Designing a minibinder against a Hymenolepis diminuta F-box/kelch-repeat protein

The target was an F-box/kelch-repeat protein from Hymenolepis diminuta, or possibly one domain of it.

Target sequence: MPEAKSGCSATALLGWKFVVVGGEGSNGVSKRVHLLTQEKGAWQWKSLPSMLTARIKPGIAYYESQVFVAGGNFNKDFDIECLKVPQDEGIPHQWTLISTLDFVPTSGVQLLIYRKKLHLHGTYGRIVY

Starting binder sequence: RSALENFMEAAKAVLKTGEFELFMVIARYFLRMMESEEDREEMRKAYQKFLAEFQKQMEKLKQ

This is the structural model for those sequences.
Amino acid sequence: MPEAKSGCSATALLGWKFVVVGGEGSNGVSKRVHLLTQEKGAWQWKSLPSMLTARIKPGIAYYESQVFVAGGNFNKDFDIECLKVPQDEGIPHQWTLISTLDFVPTSGVQLLIYRKKLHLHGTYGRIVY
Amino acid sequence: RSALENFMEAAKAVLKTGEFELFMVIARYFLRMMESEEDREEMRKAYQKFLAEFQKQMEKLKQ
Repeated sequence: MPEAKSGCSATALLGWKFVVVGGEGSNGVSKRVHLLTQEKGAWQWKSLPSMLTARIKPGIAYYESQVFVAGGNFNKDFDIECLKVPQDEGIPHQWTLISTLDFVPTSGVQLLIYRKKLHLHGTYGRIVY
Repeated sequence: RSALENFMEAAKAVLKTGEFELFMVIARYFLRMMESEEDREEMRKAYQKFLAEFQKQMEKLKQ
């Protein structure tokens, strides 16, 4: 991840891996996704598939080999998308839209995993999935 | 390698990008990976010292 951005969101995966999504740079709000991982004793940046939409300060969570992101887009609809990230030699899957709400999202959306459920917390309240 | 040494190397890789949110995620991850309270206390000391240096460098980069 060479470019400087603000408003990214990040989460830890298993096995010394970290995913960074979105943010805003000189070219506007980003849908780029980057992986920071350790290979052969050195930390390296890799690119993962881009999100379906550009996001700034989205909610982010990792659960059961999937990265979930929510909100942080400036569309009329609020959405949640996920990416399955295989642990080994598998190729990462494409981002999949898993929910769309008739609700205008804002920055500050928070995703939490609690009791095997995905909890969305935002300015307008809390939704459990 | 120790978890502390691995943290410092990961932090250096992030420092060049200025990604503060990622630095915080890495710090929390490594703190949870510590096995003893002695290691956790050493990690906290190193974290505080490195955080101070990180903030100084971020102030320079923002200018």

All structures and binding outcomes described here were predicted by a model rather than measured.

The first variant made the change N6M in helix 1 of the binder, and the calculation strongly favored it. The starting design could not be placed reliably on the target. In the variant, M6 lay against target W16 and Q38, with a backbone hydrogen bond to target W43. Methionine is longer and less polar than asparagine, which probably suited the neighboring tryptophan ring. This variant became the reference, the best design so far and the basis for further changes.

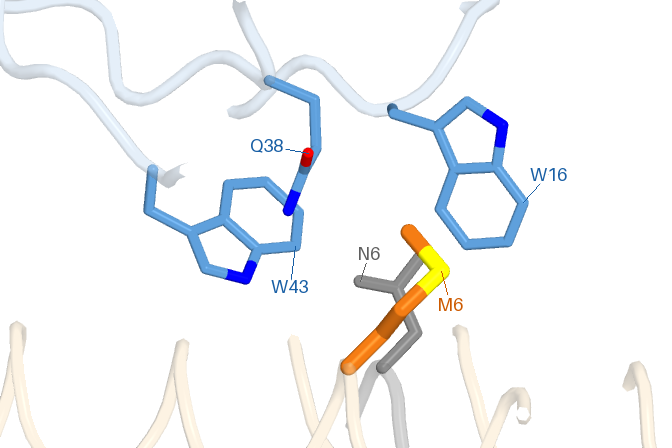
Binder change N6M, with the old side chain in gray, the new one in orange, and target W16, Q38 and W43 in blue. In every panel, a dashed line is a polar contact in that particular model; the text counts only contacts that most of the models share.

M6A+V25I was strongly disfavored by the calculation. In the reference, binder V25 in helix 2 rested on a strand surface formed by target A10, T11, A12 and F18. The variant had no dependable binding position. Alanine may have been too short to reach target W16, or isoleucine too bulky for the strand surface, but the two effects could not be separated.

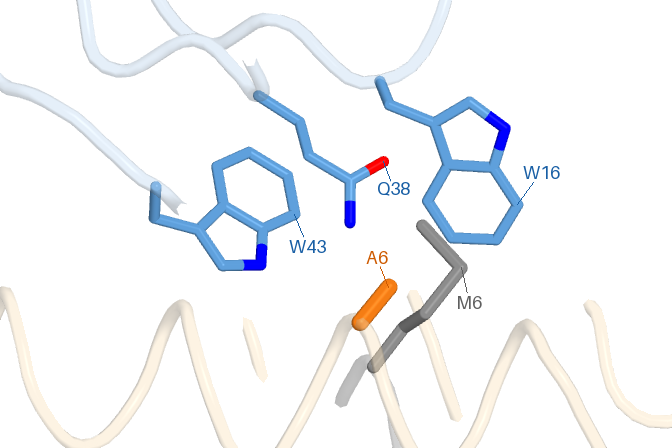
Binder change M6A beside target W16, Q38 and W43.

The calculation heavily disfavored M6Q+E9R+V14A+E19R. In the reference, binder E9 grazed target G41 and W43, binder V14 grazed target L36 and W45, and the binder's loop residue E19 met target C8. The variant made position 6 polar, shortened V14 and reversed two charges. Any of these could explain why the model no longer settled on a complex.

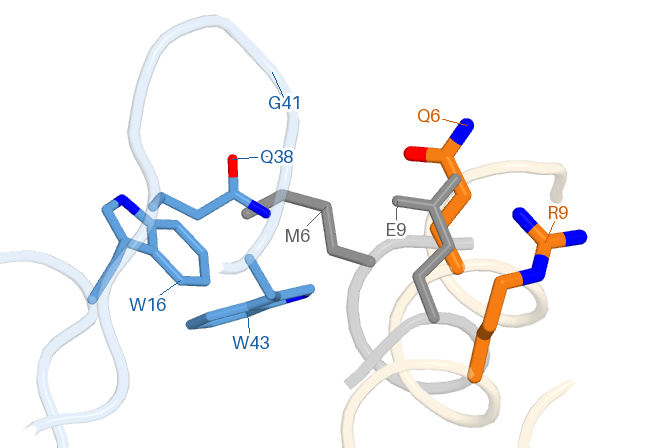
Binder changes M6Q+E9R, overlaid on the reference pose, with target W16, Q38, G41 and W43.

L22F+V25M, both in helix 2, was strongly disfavored. Binder L22 had occupied a hydrophobic patch made of target A10, F18, V20 and W45, next to the surface under binder V25. Both replacements were still hydrophobic, yet the binder's placement became uncertain. This suggested that size and shape mattered here as well as a nonpolar surface.

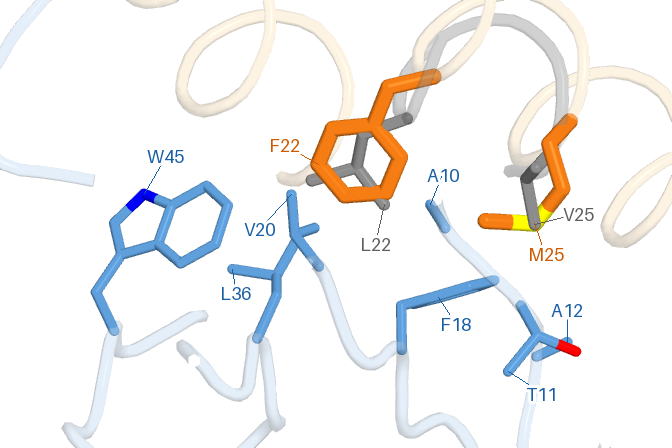
Binder changes L22F+V25M among target A10, T11, A12, F18, V20, L36 and W45.

M6W+L22I was disfavored by a wide margin. Binder W6 kept the contacts of methionine and added packing against target G41 and W43. Binder I22, however, retained only target V20 from the patch that leucine had covered, and binder E21 lost target S9. Isoleucine branches closer to the backbone than leucine and may have fitted poorly, although the large tryptophan could also have shifted the binder.

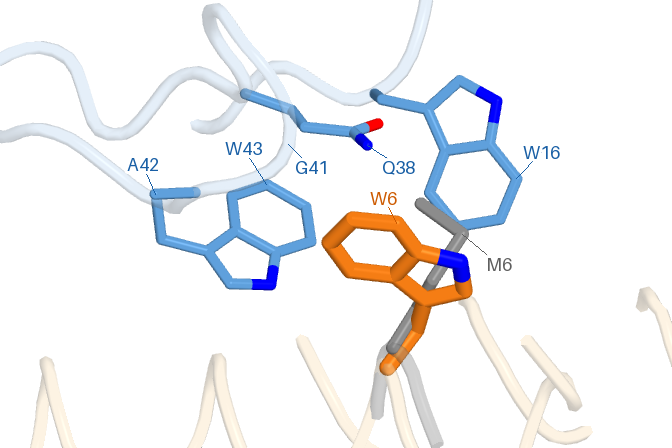
Binder change M6W with target W16, Q38, G41, A42 and W43.

The single change T17W, at the end of helix 1, was disfavored by the calculation. Threonine had touched target M1, P2 and W45. Tryptophan kept these, reached target A4, C8 and V20, and hydrogen bonded to the backbone of target E3. Binder Y29 also gained a hydrogen bond to the backbone of target W16. The contacts did not explain the outcome, a reminder that a larger interface need not improve predicted binding.

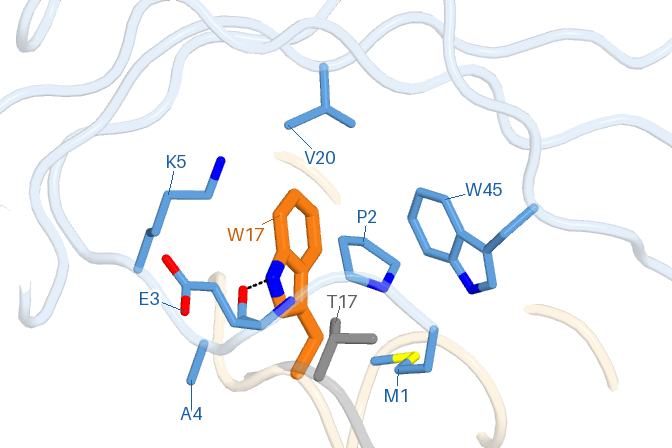
Binder change T17W near target M1, P2, E3, A4, V20 and W45.

The calculation strongly disfavored E21N+L22Y. Binder E21 had lain against target S9, with binder L22 in the hydrophobic patch, and no reliable arrangement emerged for the variant. Tyrosine brings a broad ring and a hydroxyl that is costly to bury without a partner. That was a plausible cause, though replacing the glutamate may have contributed.

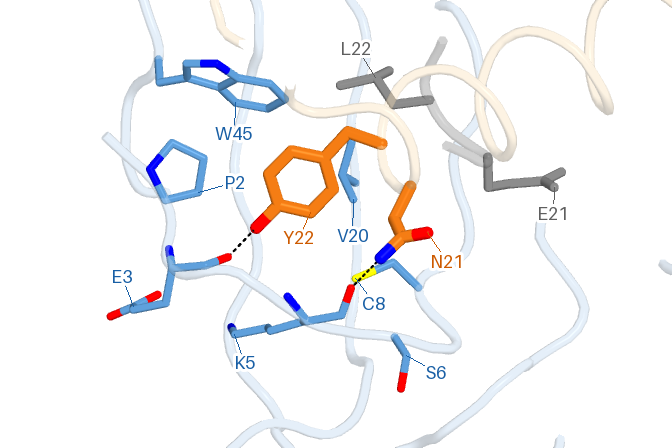
Binder changes E21N+L22Y with target P2, E3, K5, S6, C8, V20 and W45.

A13I+E19L+Y29T+Q55K was favored by the calculation. Binder A13 had only brushed target W45, whereas I13 sat against both W43 and W45 of the target. In the binder's loop, L19 kept the contact with target C8 and extended to target P2 and V20. Binder T29 kept target F18 but gave up the tyrosine's contacts with target A12 and W16, and position 55 in helix 3 stayed off the interface. Binder K16 lost target M1, and binder T17 lost target W45. Better hydrophobic coverage at positions 13 and 19 may have outweighed the losses, but no change was isolated. All four were carried into the new reference.

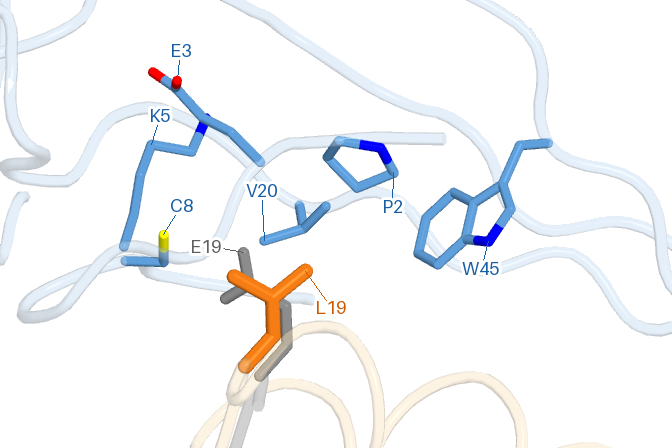
Binder change E19L with target P2, E3, K5, C8, V20 and W45.

E9Q+T17A+E42R+E59A was neither favored nor disfavored. Binder position 9 remained at the fringe near target W43, A17 touched target M1 as threonine had, and positions 42 and 59 in helix 3 made no lasting contact. Binder L19 traded target C8 and V20 for W45, while binder E21 gained a hydrogen bond to the backbone of target G7. The changed sites seemed tolerant, and the reference was retained.

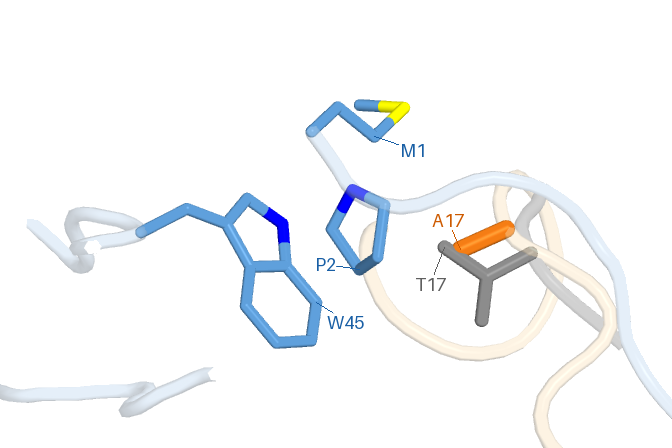
Binder change T17A beside target M1, P2 and W45.

T17A by itself was about neutral in the calculation. Alanine left target M1 and made only glancing contact with target P2 through K5. Binder L19 gained target W45 while losing target P2, C8 and V20. The threonine hydroxyl therefore appeared dispensable, but the change was not adopted here.

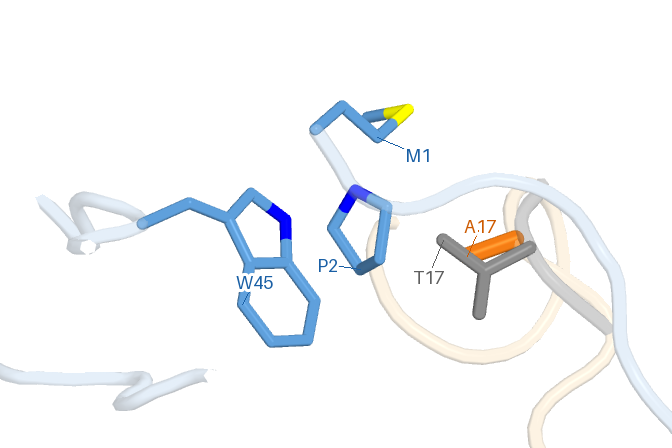
Binder position 17 before and after T17A, with target M1, P2 and W45.

R1W+G18D+L19A+E21M was strongly disfavored. Binder R1 had hydrogen bonded to target Q38 and the backbone of target G41. Binder G18 had skimmed target K5, while binder L19 and E21 both met target C8. The variant could not be docked with confidence. Losing leucine's nonpolar surface was one possible cause, and replacing a glycine, which lets a loop turn tightly, was another.

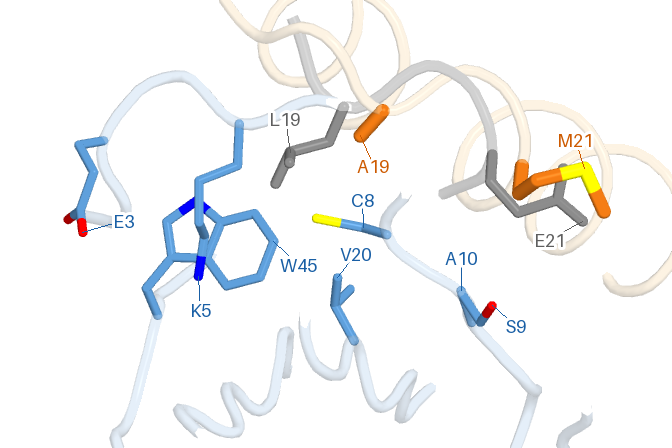
Binder changes L19A+E21M near target K5, C8, S9, V20 and W45.

The calculation heavily disfavored R1Q+A10R+V25A+I26E. In the reference, binder A10 sat against target W43, and binder V25 and I26 shared target F18. The variant put charges at two of these nonpolar sites and shrank the third, and its position on the target was unresolved. Burying charge and removing packing were both likely penalties, though their shares were unknown.

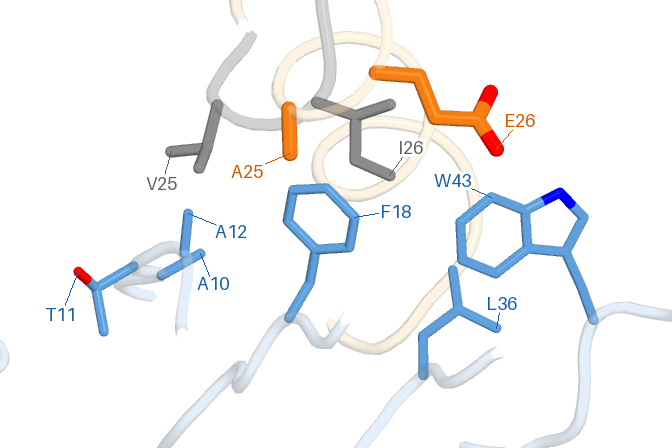
Binder changes V25A+I26E, overlaid on the reference pose, with target A10, T11, A12, F18, L36 and W43.

The calculation favored R1Q+T17A. Binder Q1 kept a hydrogen bond to target Q38 but lost the one to target G41, and A17 still touched target M1. Binder L19 again exchanged target C8 and V20 for W45. Because T17A alone had been neutral, the gain pointed to R1Q, by itself or together with A17, though the contacts offered no clear reason. This variant became the reference.

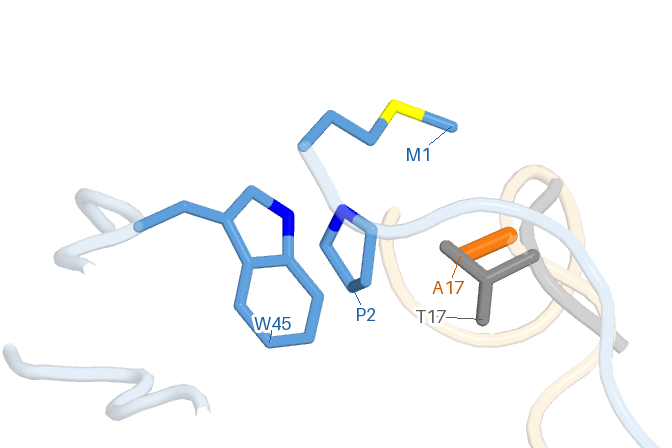
Binder change T17A shown with target M1, P2 and W45.

L19Y+E21A+V25N+T29W was disfavored by a large margin. In the new reference, binder L19 met target P2 and W45, and binder E21 lay along target G7 and C8, hydrogen bonding to the G7 backbone. The variant yielded no trustworthy complex. Alanine could not supply a side-chain hydrogen bond, asparagine brought a polar group to the surface around target F18, and either new ring may have crowded the interface.

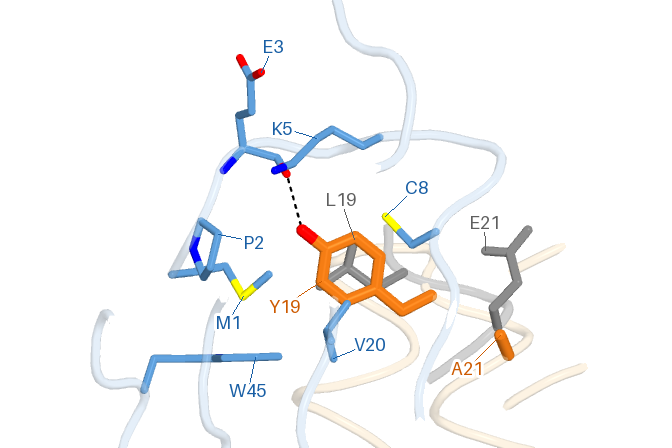
Binder changes L19Y+E21A near target M1, P2, K5, C8, V20 and W45.

A3M, early in helix 1, left the calculation essentially indifferent. Alanine had made no stable contact, while methionine reached target W16. Meanwhile, binder M6 lost its packing against target W43, and binder A17 lost target M1. The added contact brought no evident benefit, and the reference stayed as it was.

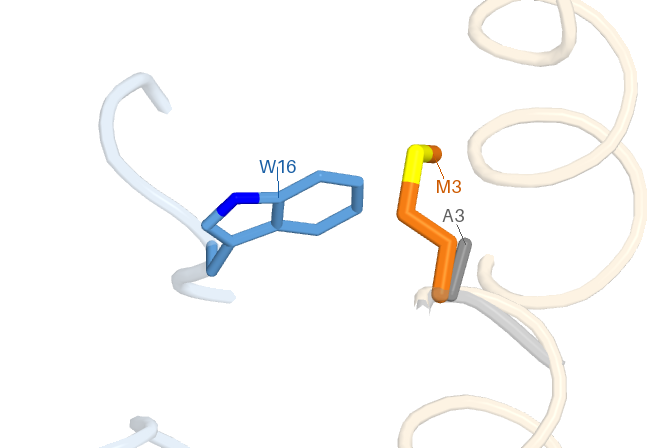
Binder change A3M beside target W16.

A3M+L31Y was about level with the reference. Binder M3 again reached target W16, this time without losses elsewhere, and position 31 in helix 2 stayed clear of the target with either side chain. Extra coverage of W16 from position 3 thus seemed to be worth little. Neither change was kept.

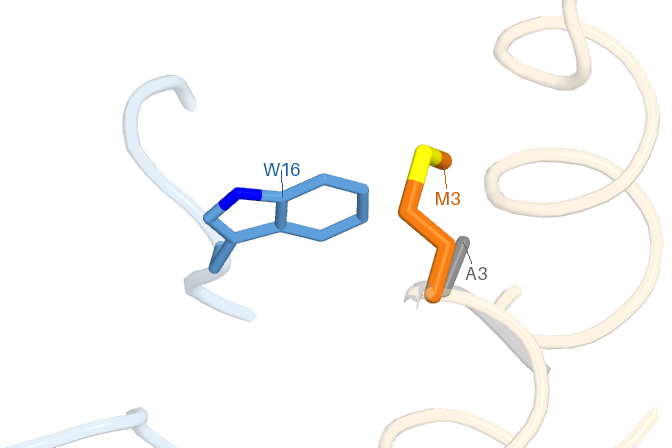
Binder position 3 before and after A3M, with target W16.

M6F+A17D+L19F+E21R was strongly disfavored by the calculation. Binder F6 kept target Q38 and the backbone hydrogen bond but no longer packed against target W16 or W43. Binder D17 left target M1 and only brushed target A4, while F19 added target C8. Binder R21 lost the hydrogen bond to target G7 and scarcely reached C8. The losses at several sites probably outweighed what the loop gained.

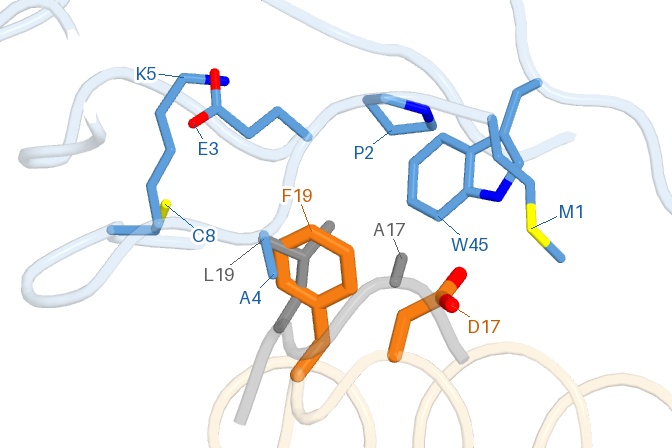
Binder changes A17D+L19F with target M1, P2, A4, C8 and W45.

The calculation disfavored M6N+I13A, which restored two starting residues. Binder N6 hydrogen bonded to target Q38 and W43 and still lay against W43, but it lost target W16. Binder A13 kept only a faint contact with target W45, and binder A17 gained target P2. The new hydrogen bonds apparently did not make up for poorer coverage of the tryptophans. Unlike the starting design, this variant still had a defined pose, so methionine was not essential for one in this background.

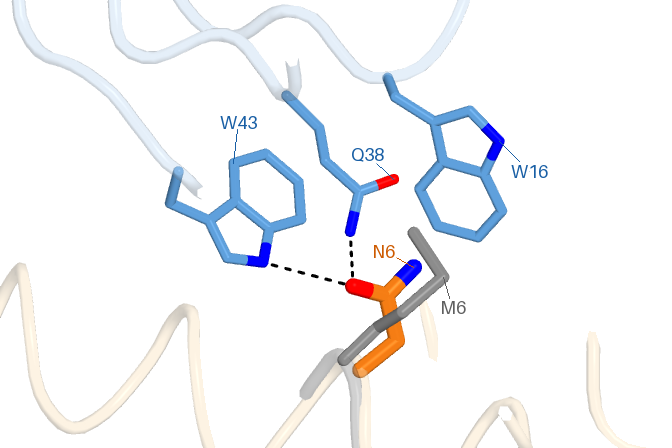
Binder change M6N beside target W16, Q38 and W43.

A10Q+L19R+E21T+L22I was heavily disfavored. It put a longer polar residue where binder A10 had met target W43, and a charge where binder L19 had met target P2 and W45. It also shortened the residue that bonded to target G7 and reshaped the one in the hydrophobic patch. The model found no convincing placement, and no single change could be blamed.

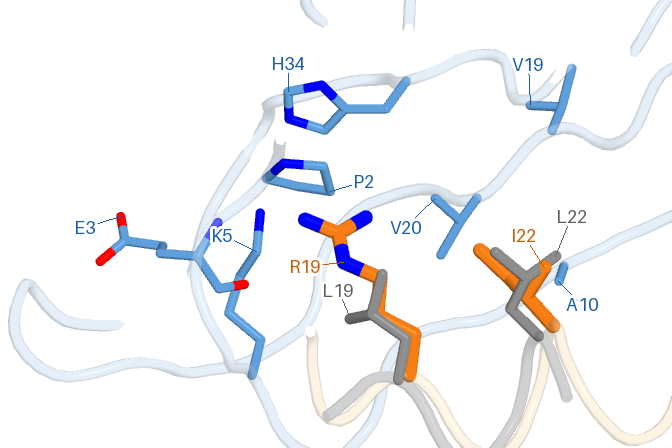
Binder changes L19R+L22I, overlaid on the reference pose, with target P2, E3, K5, A10, V19, V20 and H34.

The best design overall was the reference established by R1Q+T17A. It carried R1Q+N6M+A13I+T17A+E19L+Y29T+Q55K, was strongly favored over the start, and had a confidently predicted interface.

Final binder sequence: QSALEMFMEAAKIVLKAGLFELFMVIARTFLRMMESEEDREEMRKAYQKFLAEFKKQMEKLKQ

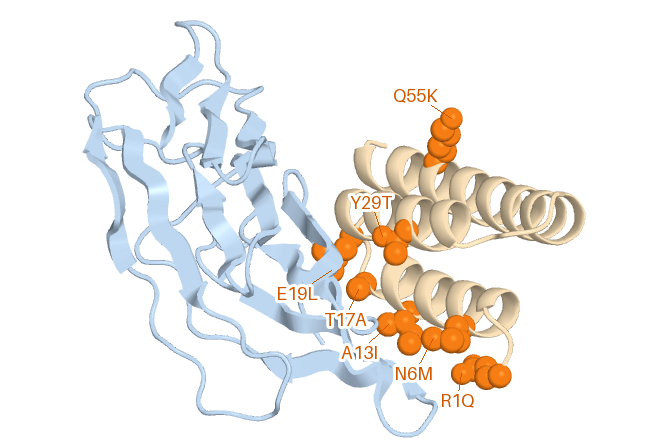
The final complex, with the target in pale blue, the binder in pale orange, and side chains that differ from the start as orange spheres.

For this target, the predictions favored a binder that covered W16, F18, W43 and W45 with mostly nonpolar side chains from two helices. In helix 1, that meant a flexible methionine at position 6 against target W16, Q38 and W43, the clearest single gain, along with a small alanine at 10 and isoleucine at 13 spanning target W43 and W45. In helix 2, binder L22, V25 and I26 covered the strand surface around target F18. Every variant that altered L22 or V25 was strongly disfavored, although always with more than one change present. Binder T29 also met target F18, and binder F30 and M33, which were never varied, covered target W16.

Around that core, the favored design had leucine at 19 against target P2 and W45, glutamate at 21 bonding to the backbone of target G7, glutamine at 1 bonding to target Q38, and a small residue at 17. The changes tried at binder positions 3 and 31 made little difference, and the helix 3 positions tried lay off the interface. The predictions argued against tryptophan at 17, and against combinations that put charged or polar groups into the nonpolar contacts, trimmed those side chains to alanine, or replaced them with large aromatic rings.